User: The target is the Immunity protein 30 domain-containing protein from Bacillales.

Target sequence: MDFNEGISTLYKMRFLENEGDDIEVFESILNELANKGTNDIIPDLCIIFDDDIAEPSAGDYLIETIFYIAEHSGREEGLYKLAISIPKMLPHAEFWAERIHRTLLHSKGLVVSYMNVLENINNSTKQIIKGILLEIREDDPDLYLEKVNSILEKL

Starting minibinder: GEEERKRKLVDKAILAIHADYLESLKIIKEMKEAGLDPEGVEELGESVLQNFFAAMRAAYKAGE

Computed backbone of the complex, before any changes:
Amino acid sequence: MDFNEGISTLYKMRFLENEGDDIEVFESILNELANKGTNDIIPDLCIIFDDDIAEPSAGDYLIETIFYIAEHSGREEGLYKLAISIPKMLPHAEFWAERIHRTLLHSKGLVVSYMNVLENINNSTKQIIKGILLEIREDDPDLYLEKVNSILEKL
Amino acid sequence: GEEERKRKLVDKAILAIHADYLESLKIIKEMKEAGLDPEGVEELGESVLQNFFAAMRAAYKAGE
Repeated sequence: MDFNEGISTLYKMRFLENEGDDIEVFESILNELANKGTNDIIPDLCIIFDDDIAEPSAGDYLIETIFYIAEHSGREEGLYKLAISIPKMLPHAEFWAERIHRTLLHSKGLVVSYMNVLENINNSTKQIIKGILLEIREDDPDLYLEKVNSILEKL
Repeated sequence: GEEERKRKLVDKAILAIHADYLESLKIIKEMKEAGLDPEGVEELGESVLQNFFAAMRAAYKAGE
């Protein structure tokens, strides 16, 4: 598969508004990208997110595809490419930027790697991600207070 | 209210499905590093991803 064609197809069908748009085709393309993709496509995958995505499960599929690619292609490099792509998701994909971070917070290994990444990105991007973490902490402190505080303490 | 409580339960299920999948990815990586059969490990990875898709569809359907 040409990765650019696959990504363009996902982008065009994410709202399922056009003739031939099909969630199963979306899933099939994403599965192929997950198995064959490298960290280089992570920024392009991030562009697909939109808060108006027709099937919310498609956003969750995108999140796990990104993490799958990072795990087999180089975790810290993949998380770096994810982190620098977060500003490009705002404000149109704000829900998904937050969900990415909620998902990541449930994995101790990803959190450790992500903290290393956050030490090495520019201040503008770092402040955006800190804002997302603060919102997560405010929305559900019972679950996230300690996790978020430990990250913020080291930034 | 009751609608917010139901939404939070669906979100908890979704996050639990993500957490389970991430653990599976960790184990698959360990299997690769231990030198298990590459074709078998790849098939397992594809199966785990398909199970993730199925579980996610079910979680969203339950929240309808």

All structures and binding effects here are computed predictions that only experiments could confirm.

Does H18L with Q50K impair binding of this binder to the target?

Expert: Yes, binding is predicted to suffer. H18, on the binder's first helix, hydrogen-bonds to the target's D60 and E64 and lies against I63 and T103. Q50, on the second helix, only grazes target N31. The mutant cannot be placed reliably on the target. Leucine's side chain cannot form hydrogen bonds, a plausible cause, although either mutation could contribute.

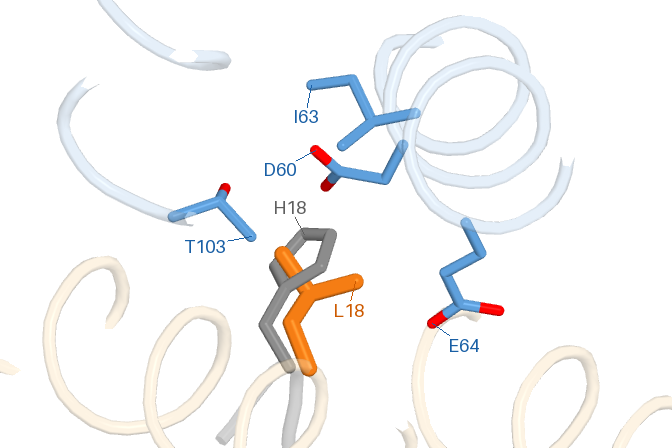
H18L is shown with the old side chain in gray, the new one in orange, and target D60, I63, E64 and T103 in blue. Each close-up shows one of several predicted models, with close polar atoms joined by dashes; only those that persist from model to model count as bonds in the text.

User: Assess whether the H18T, F53H mutant is likely to gain or lose affinity.

Expert: It is predicted to lose affinity. F53, on the binder's second helix, rests against target E27 and Y61, with a backbone hydrogen bond to Y61. No dependable bound structure emerges for the mutant. Threonine may be too short to reach the acids that H18 engages, while histidine at 53 offers less nonpolar surface.

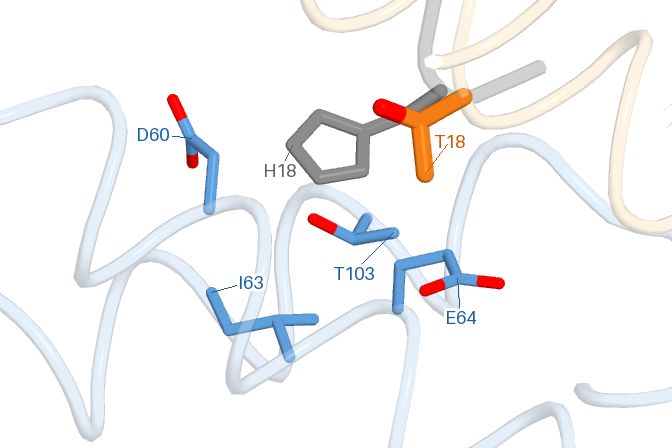
H18T is shown with target D60, I63, E64 and T103.

User: Does the binder bind the target better with K29Q?

Expert: No, predicted binding is about the same. Lysine and glutamine at this first-helix position both just brush target E71, so the positive charge seems to add little. Elsewhere, binder L25 picks up target F67, while binder L15 loses contact with target H106.

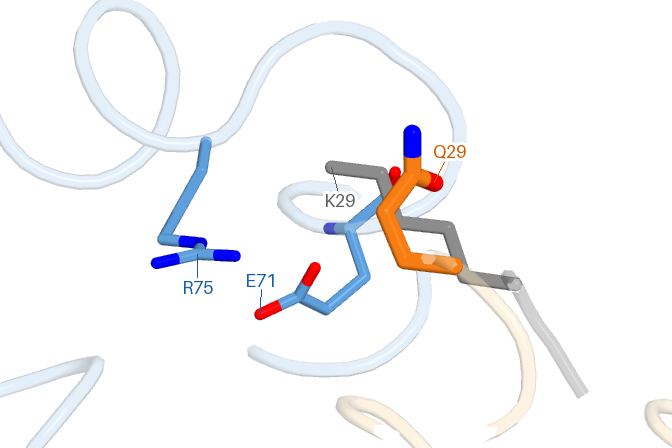
K29Q is shown with target E71 and R75.

User: Does H18R with Q50N impair binding?

Expert: Yes, modelled binding is impaired. Arginine might seem a good partner for the target's acidic D60 and E64, but its length may not suit the space histidine occupies. Q50N shortens a side chain that hardly reaches target N31. The mutant's position is too uncertain to test either idea.

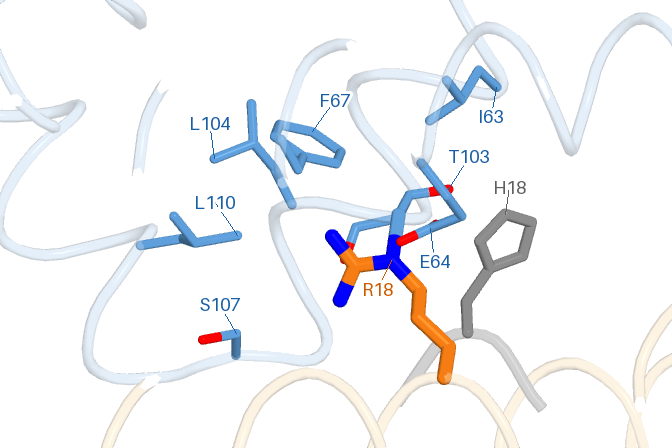
H18R is shown with target residues including I63, E64, F67 and T103.

User: Is H18Y with R57K likely to gain or lose affinity?

Expert: A loss is expected. The mutant puts a larger ring at 18 and replaces the second-helix arginine that forms a salt bridge with target E27. Lysine keeps that charge, which makes tyrosine the likelier cause, but there is no trustworthy complex to confirm it.

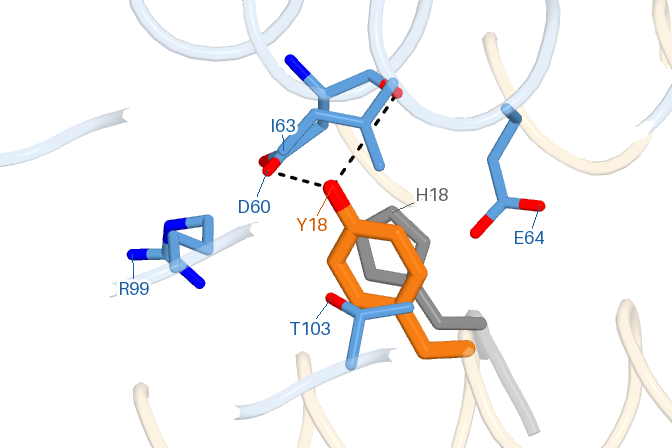
H18Y is shown with target D60, I63, E64, R99 and T103.

User: Does the binder bind better with F53Y?

Expert: No, computed binding is about the same. Tyrosine still lies against target Y61, though the backbone hydrogen bond and the contact with target E27 disappear. Keeping a large aromatic ring against Y61 may be enough here.

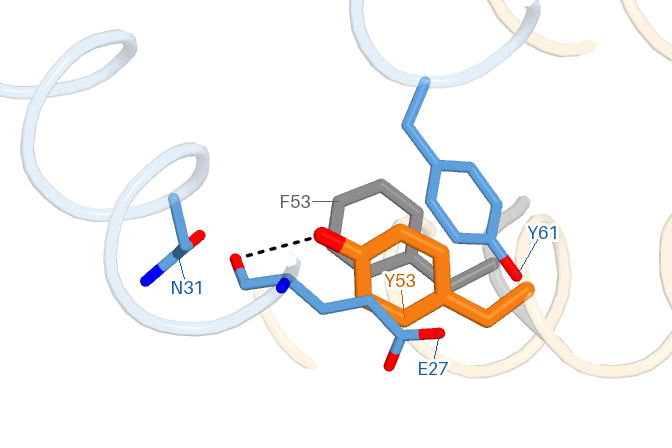
F53Y is shown with target E27, N31 and Y61.

User: Do Y21F and L25E together impair binding?

Expert: No; binding is predicted to stay intact. Both first-helix positions keep their target partners, F21 against E64 and E25 against Y68, which may explain the tolerance. Binder F53 loses its backbone hydrogen bond to target Y61, and binder M56 its contact with target S57, at no evident net cost.

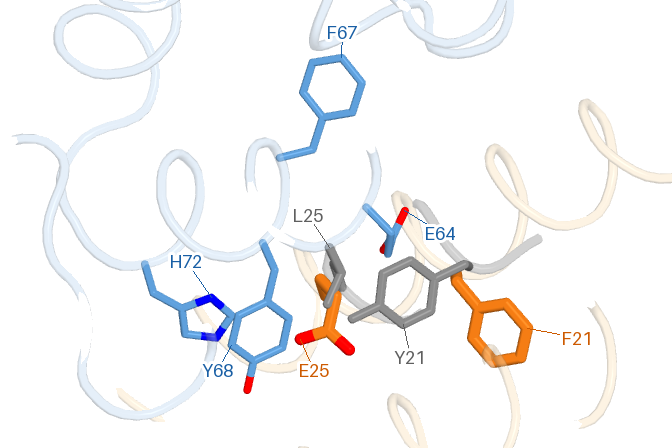
L25E and Y21F are shown with target E64, F67, Y68 and H72.

User: Assess whether H18R with Q50H is likely to gain or lose affinity.

Expert: It is expected to lose affinity, and its placement on the target is unresolved. Arginine at 18 fares poorly with either asparagine or histidine at 50. This points to the shared mutation, which may disturb the hydrogen bonding to target D60 and E64.

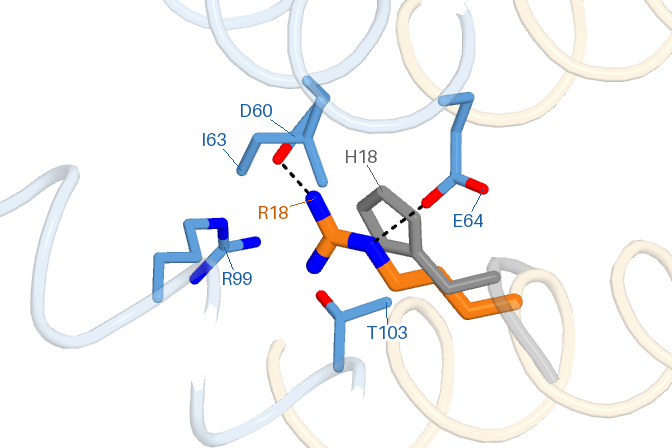
H18R is shown with target D60, I63, E64, R99 and T103.

User: Is binding better with H18Y and L22T?

Expert: No, it is predicted to be worse. Binder L22, a helical turn from H18, nestles against target E64, F67 and L110. A small, polar threonine would probably cover that largely hydrophobic patch less well. Without a reliable model of the complex, its effect cannot be separated from the tyrosine's.

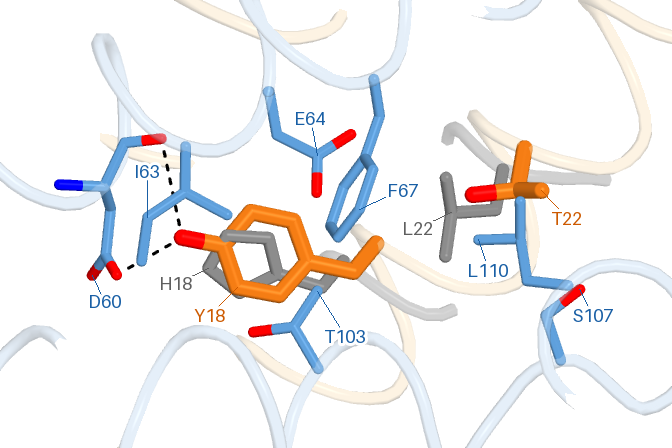
H18Y and L22T are shown with target residues including D60, E64, F67 and L110.

User: Does L25V with R57G impair binding?

Expert: No; modelled binding holds. Valine keeps leucine's contact with target Y68 and also meets E71. Glycine gives up the salt bridge to target E27 and only skims Y61, while binder Y60 loses its hydrogen bond to target R99. The salt bridge appears dispensable in this pairing, perhaps because water competes for such charges.

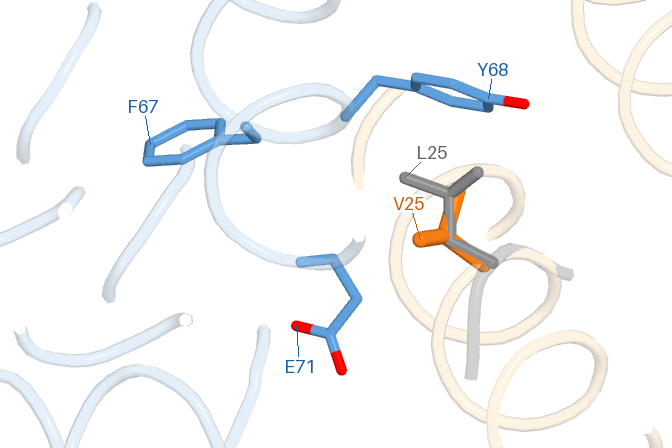
L25V is shown with target F67, Y68 and E71.

User: Is the K29Q, G45A mutant likely to gain or lose affinity?

Expert: It is predicted to gain affinity, and it replaces the starting sequence as the working design. Position 29 still only grazes target E71, and neither glycine nor alanine at 45 touches the target consistently, so the contacts do not explain the gain. Since K29Q alone is neutral, G45A is implicated. Alanine favors helices more than glycine does and may steady the binder's second helix.

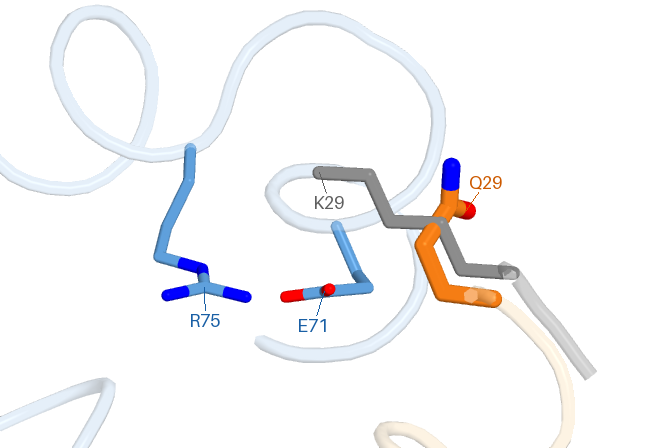
K29Q is shown with target E71 and R75.

User: Does this working design bind better with H18L alone?

Expert: No, predicted binding is worse, with no well-defined complex. This time the loss belongs to position 18 alone. Leucine is roughly histidine's size but cannot hydrogen-bond to target D60 or E64, suggesting that filling the space is not enough.

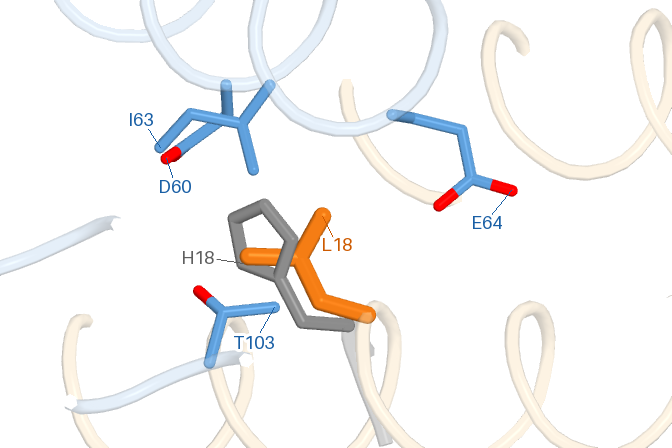
H18L is shown with target D60, I63, E64 and T103.

User: Does H18L combined with F53M impair binding?

Expert: Yes, computed binding is severely impaired. The drop is greater than with H18L alone, so F53M seems to add a cost. Flexible methionine may fit against target Y61 less well than a flat ring, though the bound arrangement is too uncertain to show this.

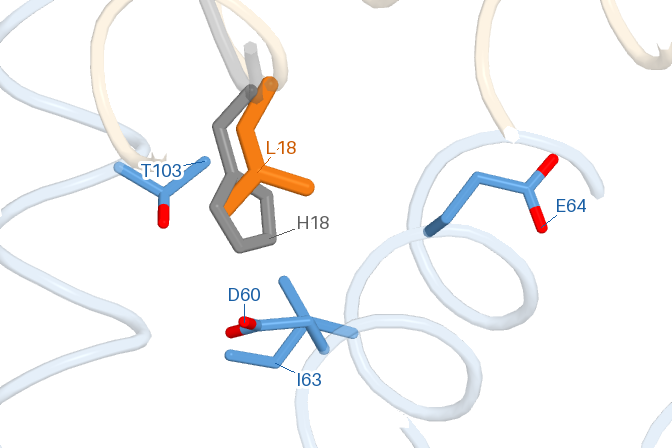
H18L is shown beside target D60, I63, E64 and T103.

User: Assess whether M56T is likely to gain or lose affinity.

Expert: A large gain is predicted, and M56T joins the working design. Methionine at this second-helix position lies across target S57, D60 and Y61. Threonine keeps the Y61 contact and hydrogen-bonds to target E64, so a compact hydroxyl side chain seems to suit this acidic patch.

The first helix adjusts too. H18 trades its hydrogen bond to target D60 for one to T103, Y21 bonds to the backbone of target E64, and L25 reaches target F67. Binder L22 and K32 lose contact with target E64 and H72, respectively. Some of the gain may come from this altered seating.

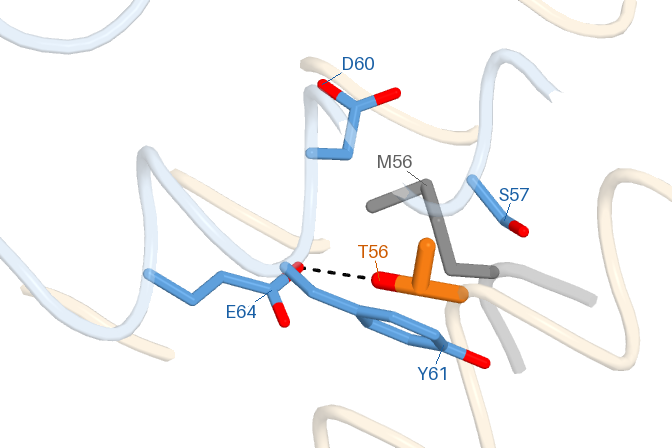
M56T is shown with target S57, D60, Y61 and E64.

User: Does the binder bind better with L25Y and L49A?

Expert: No, it is predicted to bind far worse. Binder L25 touches target F67, Y68 and E71, whereas tyrosine retains only Y68. On the second helix, L49 meets target N31 and Y68, whereas alanine merely brushes Y61. The hydrogen bonds from binder H18 to target T103 and from binder Y21 to the target backbone also go, although H18 regains its bond to target D60. Poorer packing around Y68 is a plausible cause, and either mutation could contribute.

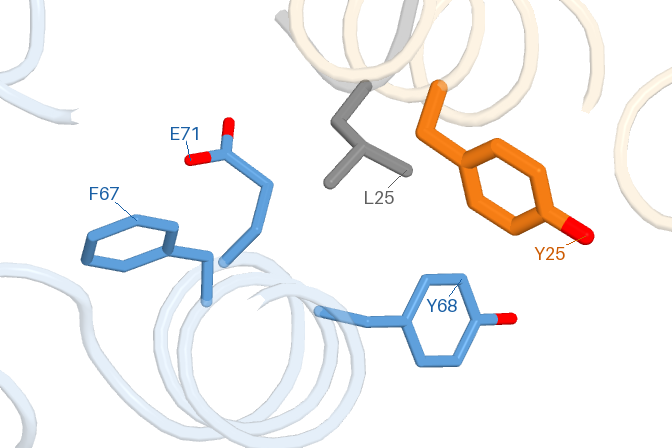
L25Y is shown with target F67, Y68 and E71.

User: Does H18Y on its own impair binding?

Expert: Yes, modelled binding is impaired. Tyrosine lies against the same target residues as histidine, but it hydrogen-bonds to the side chain and backbone of D60 instead of to E64 and T103. Binder A19 also parts from target H106. The ability to hydrogen-bond is apparently insufficient without histidine's size and geometry.

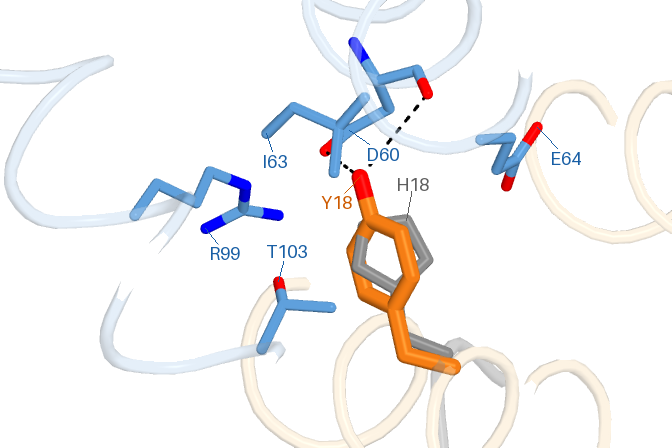
H18Y is shown with target D60, I63, E64, R99 and T103.

User: Is A19S with E46N likely to gain or lose affinity?

Expert: A large loss is predicted. On the first helix, serine keeps alanine's contact with target H106. On the second, asparagine hydrogen-bonds to target N35, where glutamate simply rests against it. Binder F53 loses target N31, and binder H18 gains a bond to target D60. These modest shifts do not explain so large a drop. Both new residues favor helices less than the old ones, which may contribute.

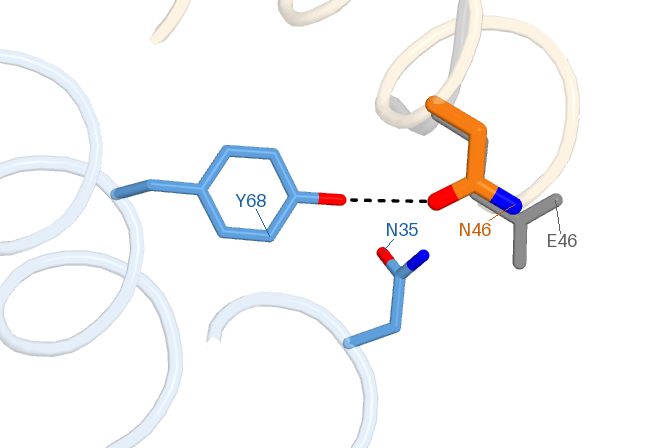
E46N is shown with target N35 and Y68.

User: Is binding better with A45L and F53H?

Expert: No, it is computed to be worse. Binder A45 touches target Y68 in the working design, and leucine does likewise. Histidine at 53 forms hydrogen bonds to target E27 and E64 but gives up phenylalanine's contacts with L30 and N31. Meanwhile, binder H18 shifts from target E64 toward D60 and R99, and binder L25 loses target F67. The new polar contacts may not repay that disruption, though neither mutation is isolated.

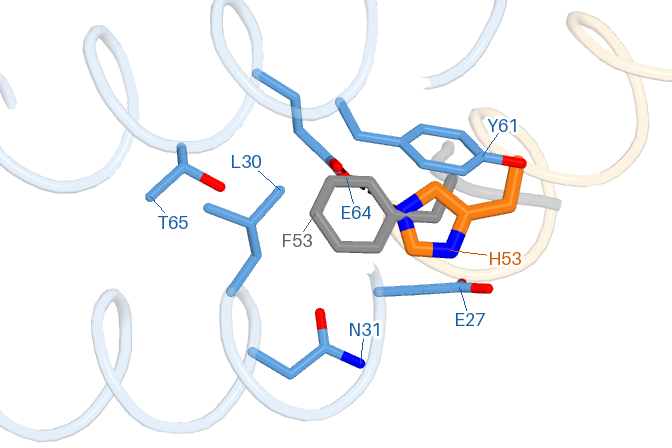
F53H is shown with target E27, L30, N31, Y61, E64 and T65.

User: Does E46Q with F52A impair binding?

Expert: No, it improves predicted binding, and both second-helix mutations enter the working design. Where glutamate rests against target N35, glutamine hydrogen-bonds to N31 and N35, and binder Q50 also bonds to N31. Binder F52 hardly reaches target E64 in this background, whereas alanine sits against it. Binder F53 loses target L30. An amide that both donates and accepts hydrogen bonds may suit the asparagines, and less bulk at 52 may allow a closer fit, but the credit belongs to the pair.

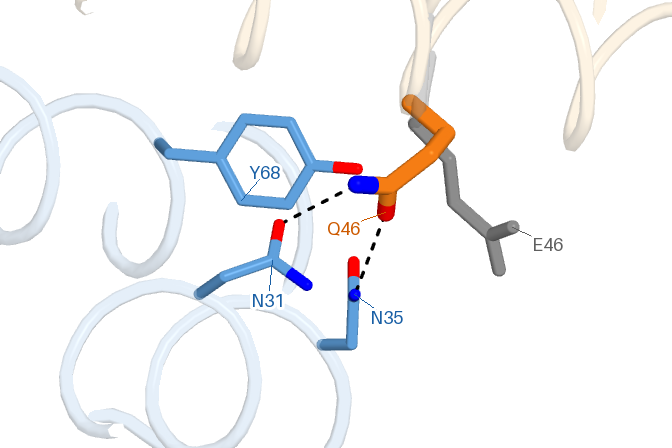
E46Q is shown with target N31, N35 and Y68.

User: Which design ranks best overall, and what does this target want from a binder?

Expert: The best carries K29Q, G45A, E46Q, F52A and M56T, and it is predicted to bind far better than the start, with a confidently modelled interface.

Its sequence: GEEERKRKLVDKAILAIHADYLESLKIIQEMKEAGLDPEGVEELAQSVLQNAFAATRAAYKAGE

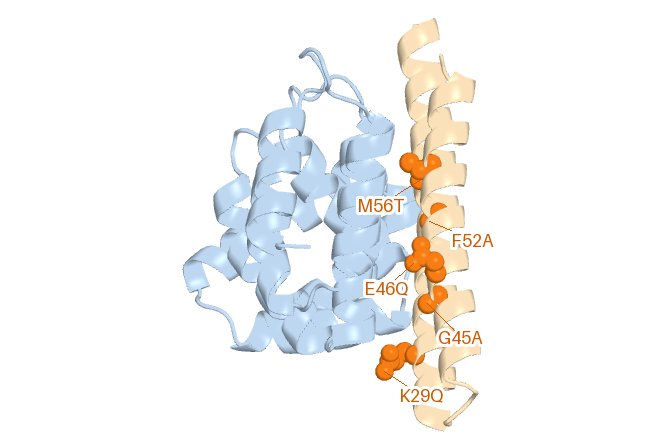
The whole complex is shown with the target in pale blue, the binder in pale orange, and side chains that differ from the start as orange spheres.

The predictions favor compact polar side chains around the target's E64. That means histidine at binder position 18, bonding to target E64 and T103, and threonine at 56, also bonding to E64. Around this center they favor hydrophobic cover: binder L22 against target F67 and L110, binder L25 and L49 around target Y68, and phenylalanine or tyrosine at 53 against target Y61. On the binder's second helix they prefer alanine to glycine at 45, and glutamine at 46 paired with alanine at 52.

Binder D11 and Y60 engage target R99, and binder L15 lies against target R102 and H106, but no mutant tests these positions. Binder positions 21, 25, 29 and 57 tolerate some substitutions, at least in the starting background.

Above all, the predictions argue against replacing H18, since every mutant with leucine, threonine, arginine or tyrosine there ranks lower. They also strongly disfavor L25Y with L49A and A19S with E46N. Histidine and methionine at 53 look unfavorable too, though each appears only alongside another mutation.